# Fitting a minibinder to a bacterial DUF3885 protein

An arginine on one of the target's loops offers a binder several things at once: a positive charge, a long stem to lean against, and an exposed backbone for hydrogen bonding. It belongs to a bacterial DUF3885 domain-containing protein, which we approach with a 71-residue minibinder. All structures and binding effects described here come from computation, and none has been measured.

Target sequence: MNKDDLDIFNNIPPFGNYFREVYNKKWFRIHSLYNGKRYSDSKIENKEILLRNQTVFNKIMNGEIVGFLTAFDSSLESQNKQWINSLDLHYFTTYDIAEDKDNEYLVDAYYFILNKSKLNDSMILDIAGNDFDGELLFYSLNTGNIFAPYDGGIDLIIENSKELIEHKKYFSKWLSNRKDGL

Starting binder: DFLLFIVRLSAAKSLDSRARYYLEAKHAFRQLPAEVREKIKAFYNENLPGLSGSDMKFTAEQLRELLDIIR

Modelled complex:
Amino acid sequence: MNKDDLDIFNNIPPFGNYFREVYNKKWFRIHSLYNGKRYSDSKIENKEILLRNQTVFNKIMNGEIVGFLTAFDSSLESQNKQWINSLDLHYFTTYDIAEDKDNEYLVDAYYFILNKSKLNDSMILDIAGNDFDGELLFYSLNTGNIFAPYDGGIDLIIENSKELIEHKKYFSKWLSNRKDGL
Amino acid sequence: DFLLFIVRLSAAKSLDSRARYYLEAKHAFRQLPAEVREKIKAFYNENLPGLSGSDMKFTAEQLRELLDIIR
Repeated sequence: MNKDDLDIFNNIPPFGNYFREVYNKKWFRIHSLYNGKRYSDSKIENKEILLRNQTVFNKIMNGEIVGFLTAFDSSLESQNKQWINSLDLHYFTTYDIAEDKDNEYLVDAYYFILNKSKLNDSMILDIAGNDFDGELLFYSLNTGNIFAPYDGGIDLIIENSKELIEHKKYFSKWLSNRKDGL
Repeated sequence: DFLLFIVRLSAAKSLDSRARYYLEAKHAFRQLPAEVREKIKAFYNENLPGLSGSDMKFTAEQLRELLDIIR
């Protein structure tokens, strides 16, 4: 991986909502559960969340994958999660996302290389359950595709226009019923 | 605390403001007692299907309900 392979993130923080807004024409969303149910309350629903996340990831994300983890300065260590502690995190940069010019609001971003062809199940469930204090985003170096899970689903950016159409058709049962796709 | 950041998130217009208040709300949420967190999740399941926190807008009635849960 070359340093300039990640240049897109110099100007756009690795948050799903930023990419959804900037690359709206390449974006679609997968919901975690049927009828847009946000949070699991059963083992069966946990398995559905895992199935959806792993199926979408395996279909869309290939090649060398870079993960981005963004958190408050001190919150990463205090969370004490096995899947976080097992990551080989490298400092990427600090973003200033302040609301106004008079104040700073700094968040640190780290990257890691995903060494496996699947995501950690505990990572998926922690994000889906709002049990992770931060943001996570995966970037495919060879395709430019983005997989950004959140506590209600997954935001996806598909670089290739034909593949975008094909993936939306393939996953049609997991898409939103809303006209705006949210 | 959590309700404060949810109110600010609901009013936020810029990408940076929404990201900031969403992150602050997530942090504050994790500081809440487990029983309170479960009640908030149930409230979200009833009112906010599928939306990212950064996309949320709450009515005054929904904010009042959240306040009652947190008390």

The arginine is target Arg38, and the binder meets its loop with helix 3 and the loop that follows. The binder's helix 2 runs across the target's Phe15, Tyr18, Ile97 and Tyr105 toward a polar stretch from Asn130 to Glu135. Each candidate is compared with the parent, the best design so far. Mutations always refer to the binder.

## 1. Lys26→Arg

Set against the parent, Lys26→Arg is predicted to bind about equally well. On helix 2, the lysine forms a salt bridge with target Glu135 and a hydrogen bond to the backbone of Gly134. Arginine keeps both and also rests against target Asn130. Either long cation seems able to do this job, and the parent stays.

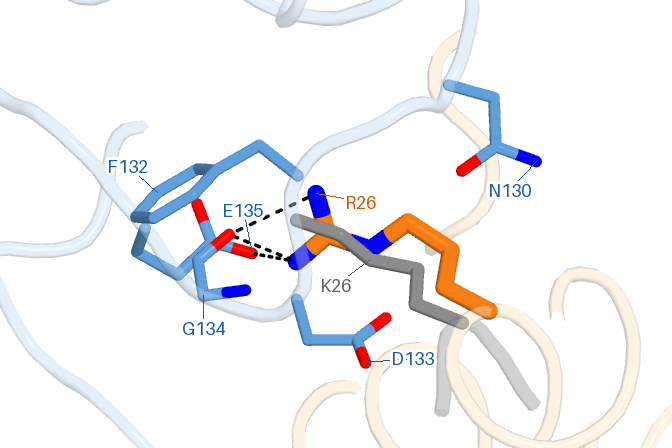
Lys26→Arg beside target Asn130, Gly134 and Glu135, with the old side chain in gray, the new one in orange and target residues in blue. Only one of the repeated predictions is pictured each time, with dashes for its possible hydrogen bonds; the text goes by what most predictions agree on, which may be fewer bonds.

## 2. Arg30→Gln, Asn45→Tyr, Ser52→Glu and Gly53→Tyr

With these mutations in place, the modelled binder falls far short of the parent. In the parent, Arg30 lies against target Asp131 and Asp133, Asn45 hydrogen-bonds to the backbone of target Arg38 and Tyr39, Ser52 touches target Tyr150, and Gly53 grazes Arg38. The candidate has no reliable placement on the target. Larger side chains may crowd the region around Arg38, but we cannot single out a cause.

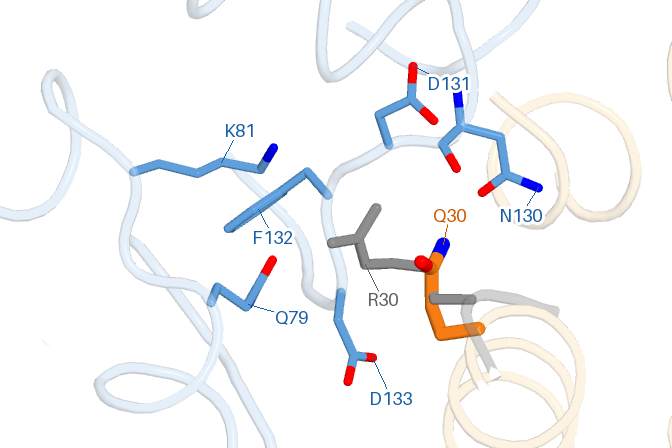
Arg30→Gln, with the candidate overlaid on the parent's pose, near target Lys81, Asp131 and Asp133.

## 3. Gly53→Gln

The predicted change in binding for Gly53→Gln is negligible. Where the loop glycine only brushes target Arg38, glutamine reaches out to hydrogen-bond with target Asp151. A new hydrogen bond need not be a net gain, since both partners must give up bonds to water. We keep the glycine.

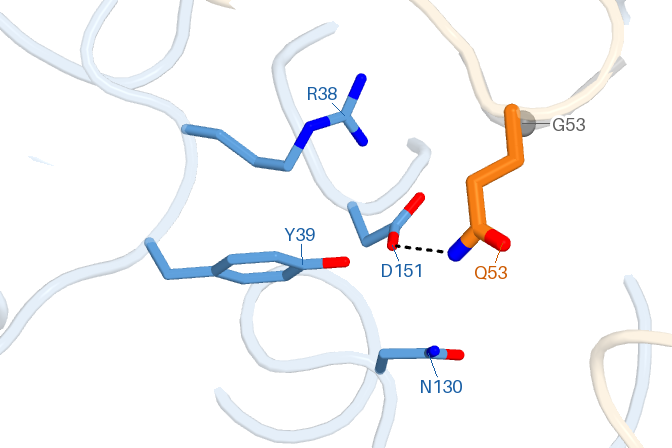
Gly53→Gln near target Arg38, Tyr39 and Asp151.

## 4. Ala19→Met

Compared with the parent, Ala19→Met is predicted to bind better. Alanine on helix 2 touches target Phe15 and Tyr18, while methionine keeps these contacts and extends to Ile97 and Glu135. Its flexible, nonpolar chain probably fills space that a methyl group leaves empty. Nearby, binder Leu23 trades target Gly134 for Tyr105. This candidate becomes the parent.

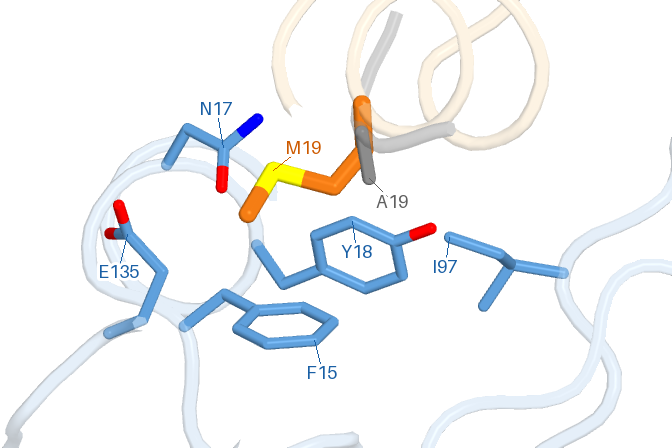
Ala19→Met among target Phe15, Tyr18, Ile97 and Glu135.

## 5. Tyr44→Pro

With Tyr44→Pro, the binder is expected to perform much worse than the parent. The tyrosine on helix 3 leans on target Tyr39, whereas proline makes no lasting contact. Neighbouring binder Asn45 also loses its hydrogen bonds to the backbone of target Arg38 and Tyr39. Proline lacks the amide hydrogen a helix needs, so it may distort this segment as well as remove the aromatic ring.

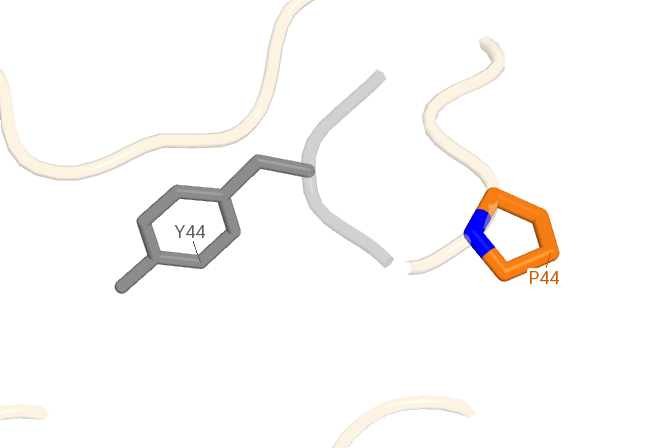
Tyr44→Pro, with the parent overlaid on the new pose and no target residue near enough to draw.

## 6. Arg20→Lys

For Arg20→Lys, the computed binding is essentially unchanged. Arginine on helix 2 lies across target Ile97 and Tyr105, and the shorter lysine retains only Tyr105. This residue's contact with Ile97 therefore seems dispensable. Arg20 remains in the parent.

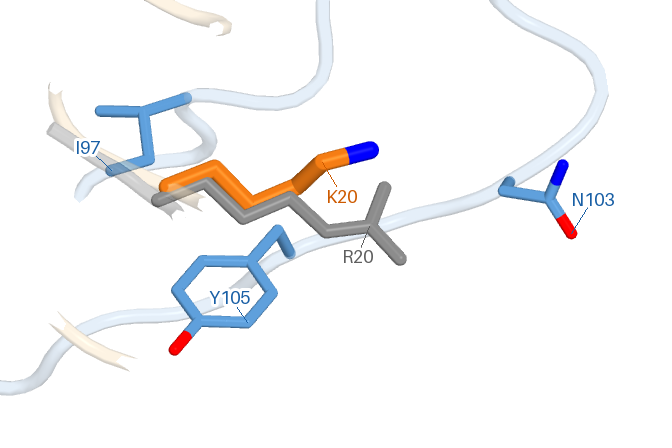
Arg20→Lys near target Ile97, Asn103 and Tyr105.

## 7. Ser14→Ala, Arg20→Leu, Tyr22→Asp and Ser52→Ala

Relative to the parent, this combination is predicted to be far worse. The binder shifts, and its Leu15 and Asp16 lose their hold on target Tyr18. Ala52 gives up the serine's hydrogen bond to target Arg29 and settles among His31, Gly36 and Gly152. Leu20 keeps target Ile97 and Tyr105 and adds Glu99, while positions 14 and 22 have little contact before or after. The new contacts apparently do not make up for the displacement, which we cannot assign to any one mutation.

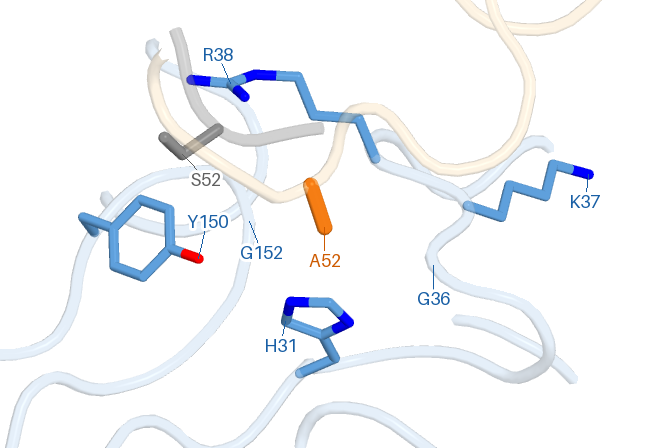
Ser52→Ala, with the parent overlaid on the new pose, near target His31, Gly36, Arg38 and Tyr150.

## 8. Arg20→Gln, Lys41→Met, Leu48→Phe and Pro49→Glu

Carrying this set, the modelled binder badly underperforms the parent. No dependable pose emerges, so we can read only the old contacts. Arg20 covers target Ile97 and Tyr105, Leu48 skims target Arg38, and Pro49 sits against target Gly36. Lys41 on helix 3 forms a salt bridge with target Asp131 and a hydrogen bond to the Gly129 backbone. Methionine cannot replace those polar links, although that is only one possible explanation.

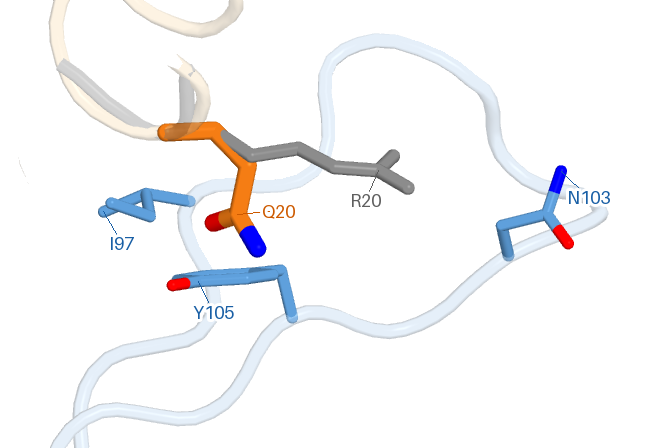
Arg20→Gln, with the candidate overlaid on the parent's pose, near target Ile97, Asn103 and Tyr105.

## 9. Leu48→Phe

The predicted effect of Leu48→Phe alone is an increase in binding. Leucine hardly reaches target Arg38, but with phenylalanine here the binder's backbone hydrogen-bonds to it. Because the bond comes from the main chain, the ring probably acts indirectly by positioning the loop. Notice that a useful mutation can be hidden in an unsuccessful group, as this one is in candidate 8. Phe48 joins Met19 in the parent.

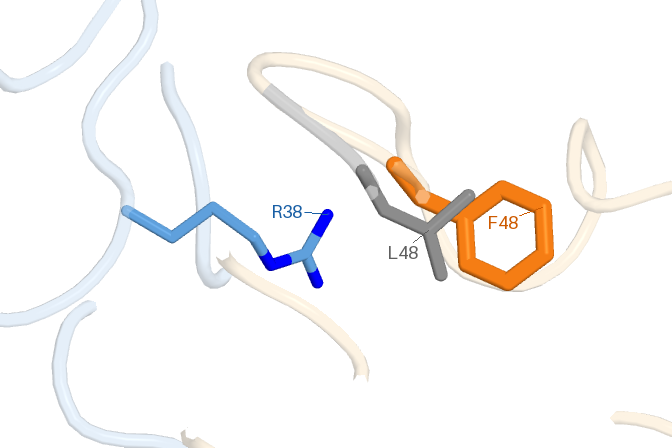
Leu48→Phe beside target Arg38.

## 10. Pro49→Val

Against the new parent, Pro49→Val is predicted to be worse. Both residues touch target Gly36, so the local contact does not explain the difference. Elsewhere, binder Leu51 loses target Arg178 and binder Arg20 loses target Ile97. Proline's rigid ring may help hold the loop in shape, and we retain it.

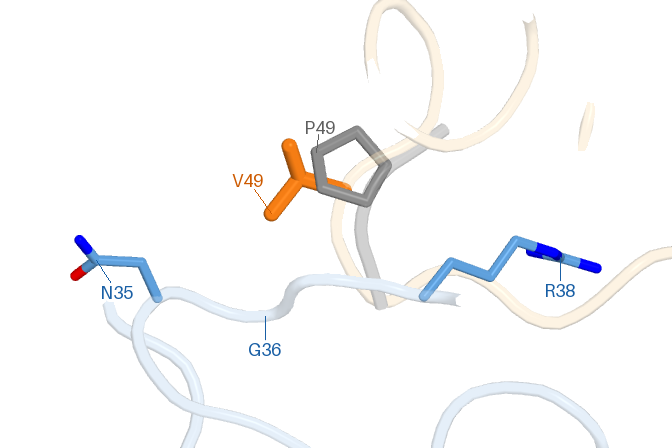
Pro49→Val near target Asn35, Gly36 and Arg38.

## 11. Tyr44→Arg

With Tyr44→Arg in place, the binder appears weaker than the parent in the prediction. The tyrosine rests against target Arg38. Arginine does too, and it adds a hydrogen bond to target Tyr39 and a salt bridge with Asp151, but it also brings its positive charge close to that of Arg38. Repulsion may outweigh the new bonds. Together with the proline result, this suggests that an uncharged aromatic ring suits the position.

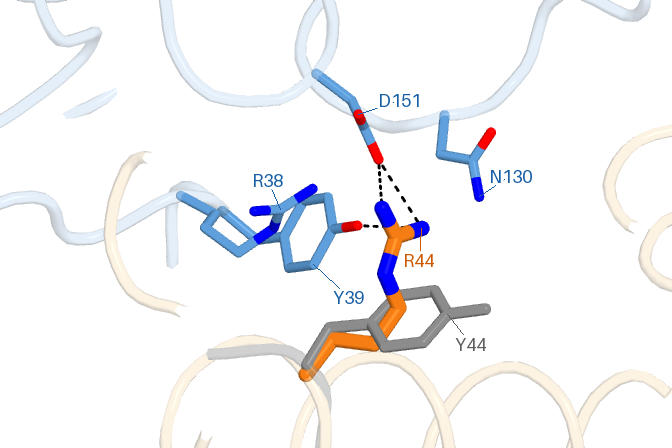
Tyr44→Arg among target Arg38, Tyr39 and Asp151.

## 12. Asp16→Ala, Met19→Trp, Tyr22→Glu and Ser54→Asn

The computed change in binding for these mutations is a decrease. Trp19 keeps the methionine's contacts and adds target Asn17 and Val107, while Asn54 preserves the serine's hydrogen bond to Asn17. However, Ala16 loses the aspartate's hydrogen bond to target Tyr18, and Glu22 replaces a marginal contact with a negative charge close to target Glu135. Either could be costly, so the result does not tell us whether tryptophan itself is too large.

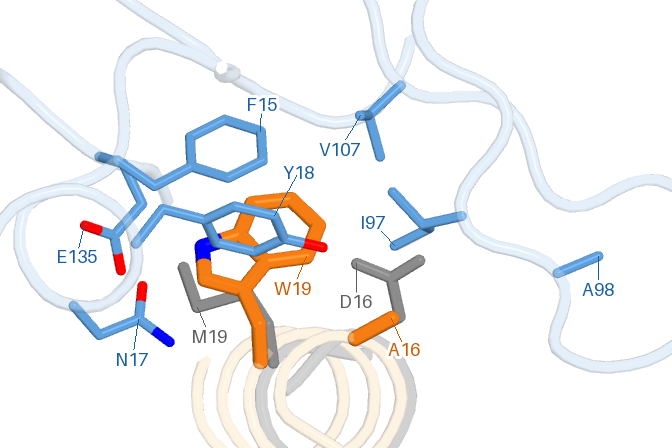
Met19→Trp and Asp16→Ala near target Phe15, Tyr18, Ile97 and Val107.

## 13. Glu35→Asp

Set beside the parent, Glu35→Asp is predicted to be equivalent. Neither acid at this helix 3 position makes a persistent contact with the target. A salt bridge appears between binder Arg30 and target Asp131, but it brings no evident benefit, and the parent is unchanged.

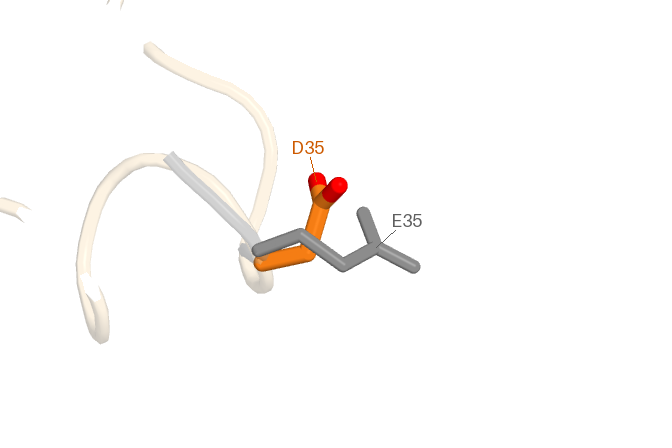
Glu35→Asp, with no target residue close enough to be shown.

## 14. Leu15→Tyr, Arg20→Lys, Phe29→Tyr and Asp55→Asn

With this group in place, the modelled binder trails the parent by a wide margin. Tyr15 keeps target Tyr18 and Glu21 but loses Asn17, Tyr29 touches target Asn130 as phenylalanine does, and Lys20 again keeps only target Tyr105. In the loop, Asp55 forms salt bridges with the target's Arg20 and Arg29, whereas neutral Asn55 merely hydrogen-bonds to target Arg20. The lost charge is a plausible cause, though it is not tested alone.

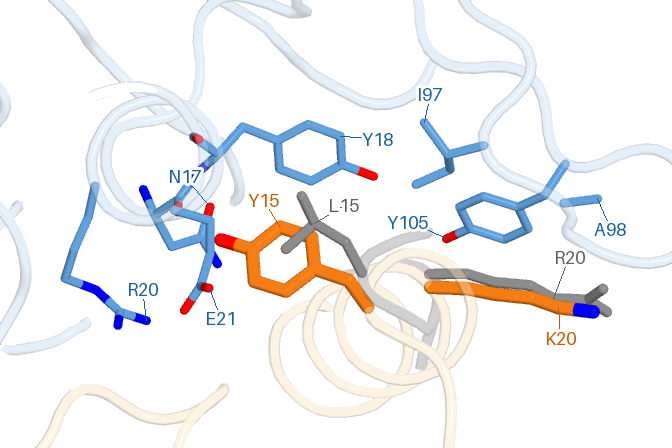
Leu15→Tyr and Arg20→Lys near target Asn17, Tyr18, Glu21, Ile97 and Tyr105.

## 15. Ser52→Ile

For Ser52→Ile, the predicted change is a large drop in binding. Serine sits against target Tyr150, and isoleucine presses on both Tyr150 and Arg29. Meanwhile, binder Asp55 loses its salt bridge to target Arg29, and binder Leu51 loses target Arg178. A branched, nonpolar side chain seems to disturb this polar corner. The candidates containing Glu52 or Ala52 also fare poorly, although they carry other mutations.

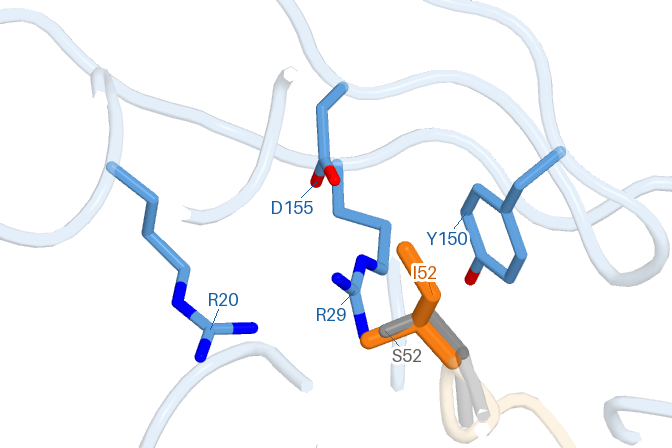
Ser52→Ile near target Arg20, Arg29 and Tyr150.

## 16. Leu23→Met, His27→Ser, Arg30→Gln and Ser54→Pro

Compared with the parent, this combination is predicted to bind better. Leu23 touches only target Tyr105, while Met23 also reaches Phe15, Phe72, Ile97 and Val107. Ser27 keeps the histidine's hydrogen bond to target Asp133 and adds one to the Asp73 backbone. Gln30 gives up the arginine's contact with target Asp131 and hydrogen-bonds to the side chain and backbone of Asn130. Pro54 exchanges a hydrogen bond with target Asn17 for simple packing.

Fuller nonpolar packing and well-placed short polar groups could both contribute, but no mutation is isolated. All of them are carried forward.

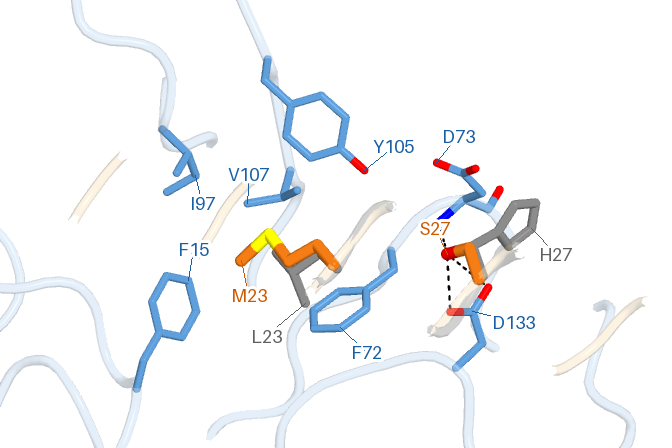
Leu23→Met and His27→Ser near target Phe15, Phe72, Asp73, Ile97, Tyr105, Val107 and Asp133.

## What the target asks of a binder

Candidate 16 is the best design overall. It carries Ala19→Met, Leu23→Met, His27→Ser, Arg30→Gln, Leu48→Phe and Ser54→Pro, and it is predicted to bind far better than the starting design, with a confidently modelled interface.

Final binder: DFLLFIVRLSAAKSLDSRMRYYMEAKSAFQQLPAEVREKIKAFYNENFPGLSGPDMKFTAEQLRELLDIIR

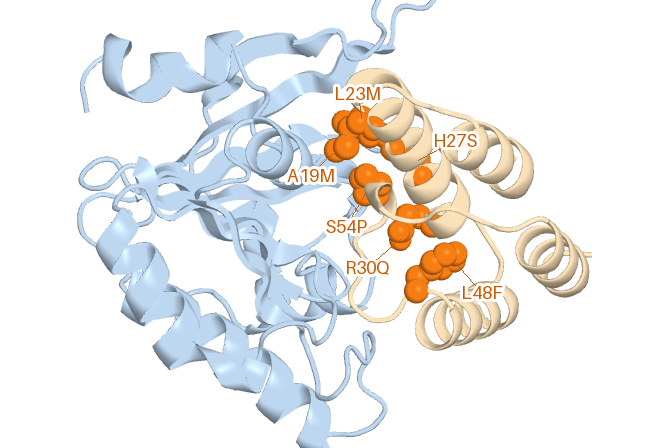
The final complex, with the target in pale blue, the binder in pale orange and side chains that differ from the start as orange spheres.

On helix 2, the predictions favor flexible nonpolar side chains at binder positions 19 and 23, covering the target patch formed by Phe15, Tyr18, Phe72, Ile97, Tyr105 and Val107. The evidence is direct for Met19 and comes from a combination for Met23. Around this patch, the best design uses Asp16 to hydrogen-bond with target Tyr18, and Lys26, Ser27 and Gln30 to engage the polar edge around target Asn130 and Asp133. Lysine and arginine appear interchangeable at binder positions 20 and 26.

Around target Arg38, the predictions favor binder Tyr44, Phe48 and Pro49, which seem to position the backbone for hydrogen bonding. They also favor a small polar Ser52 beside target Tyr150 and, less certainly, a negative charge at position 55 facing the target's Arg20 and Arg29. They argue against proline or a positive charge at position 44, valine in place of Pro49, and nonpolar bulk at position 52, even when the replacement makes extra contacts.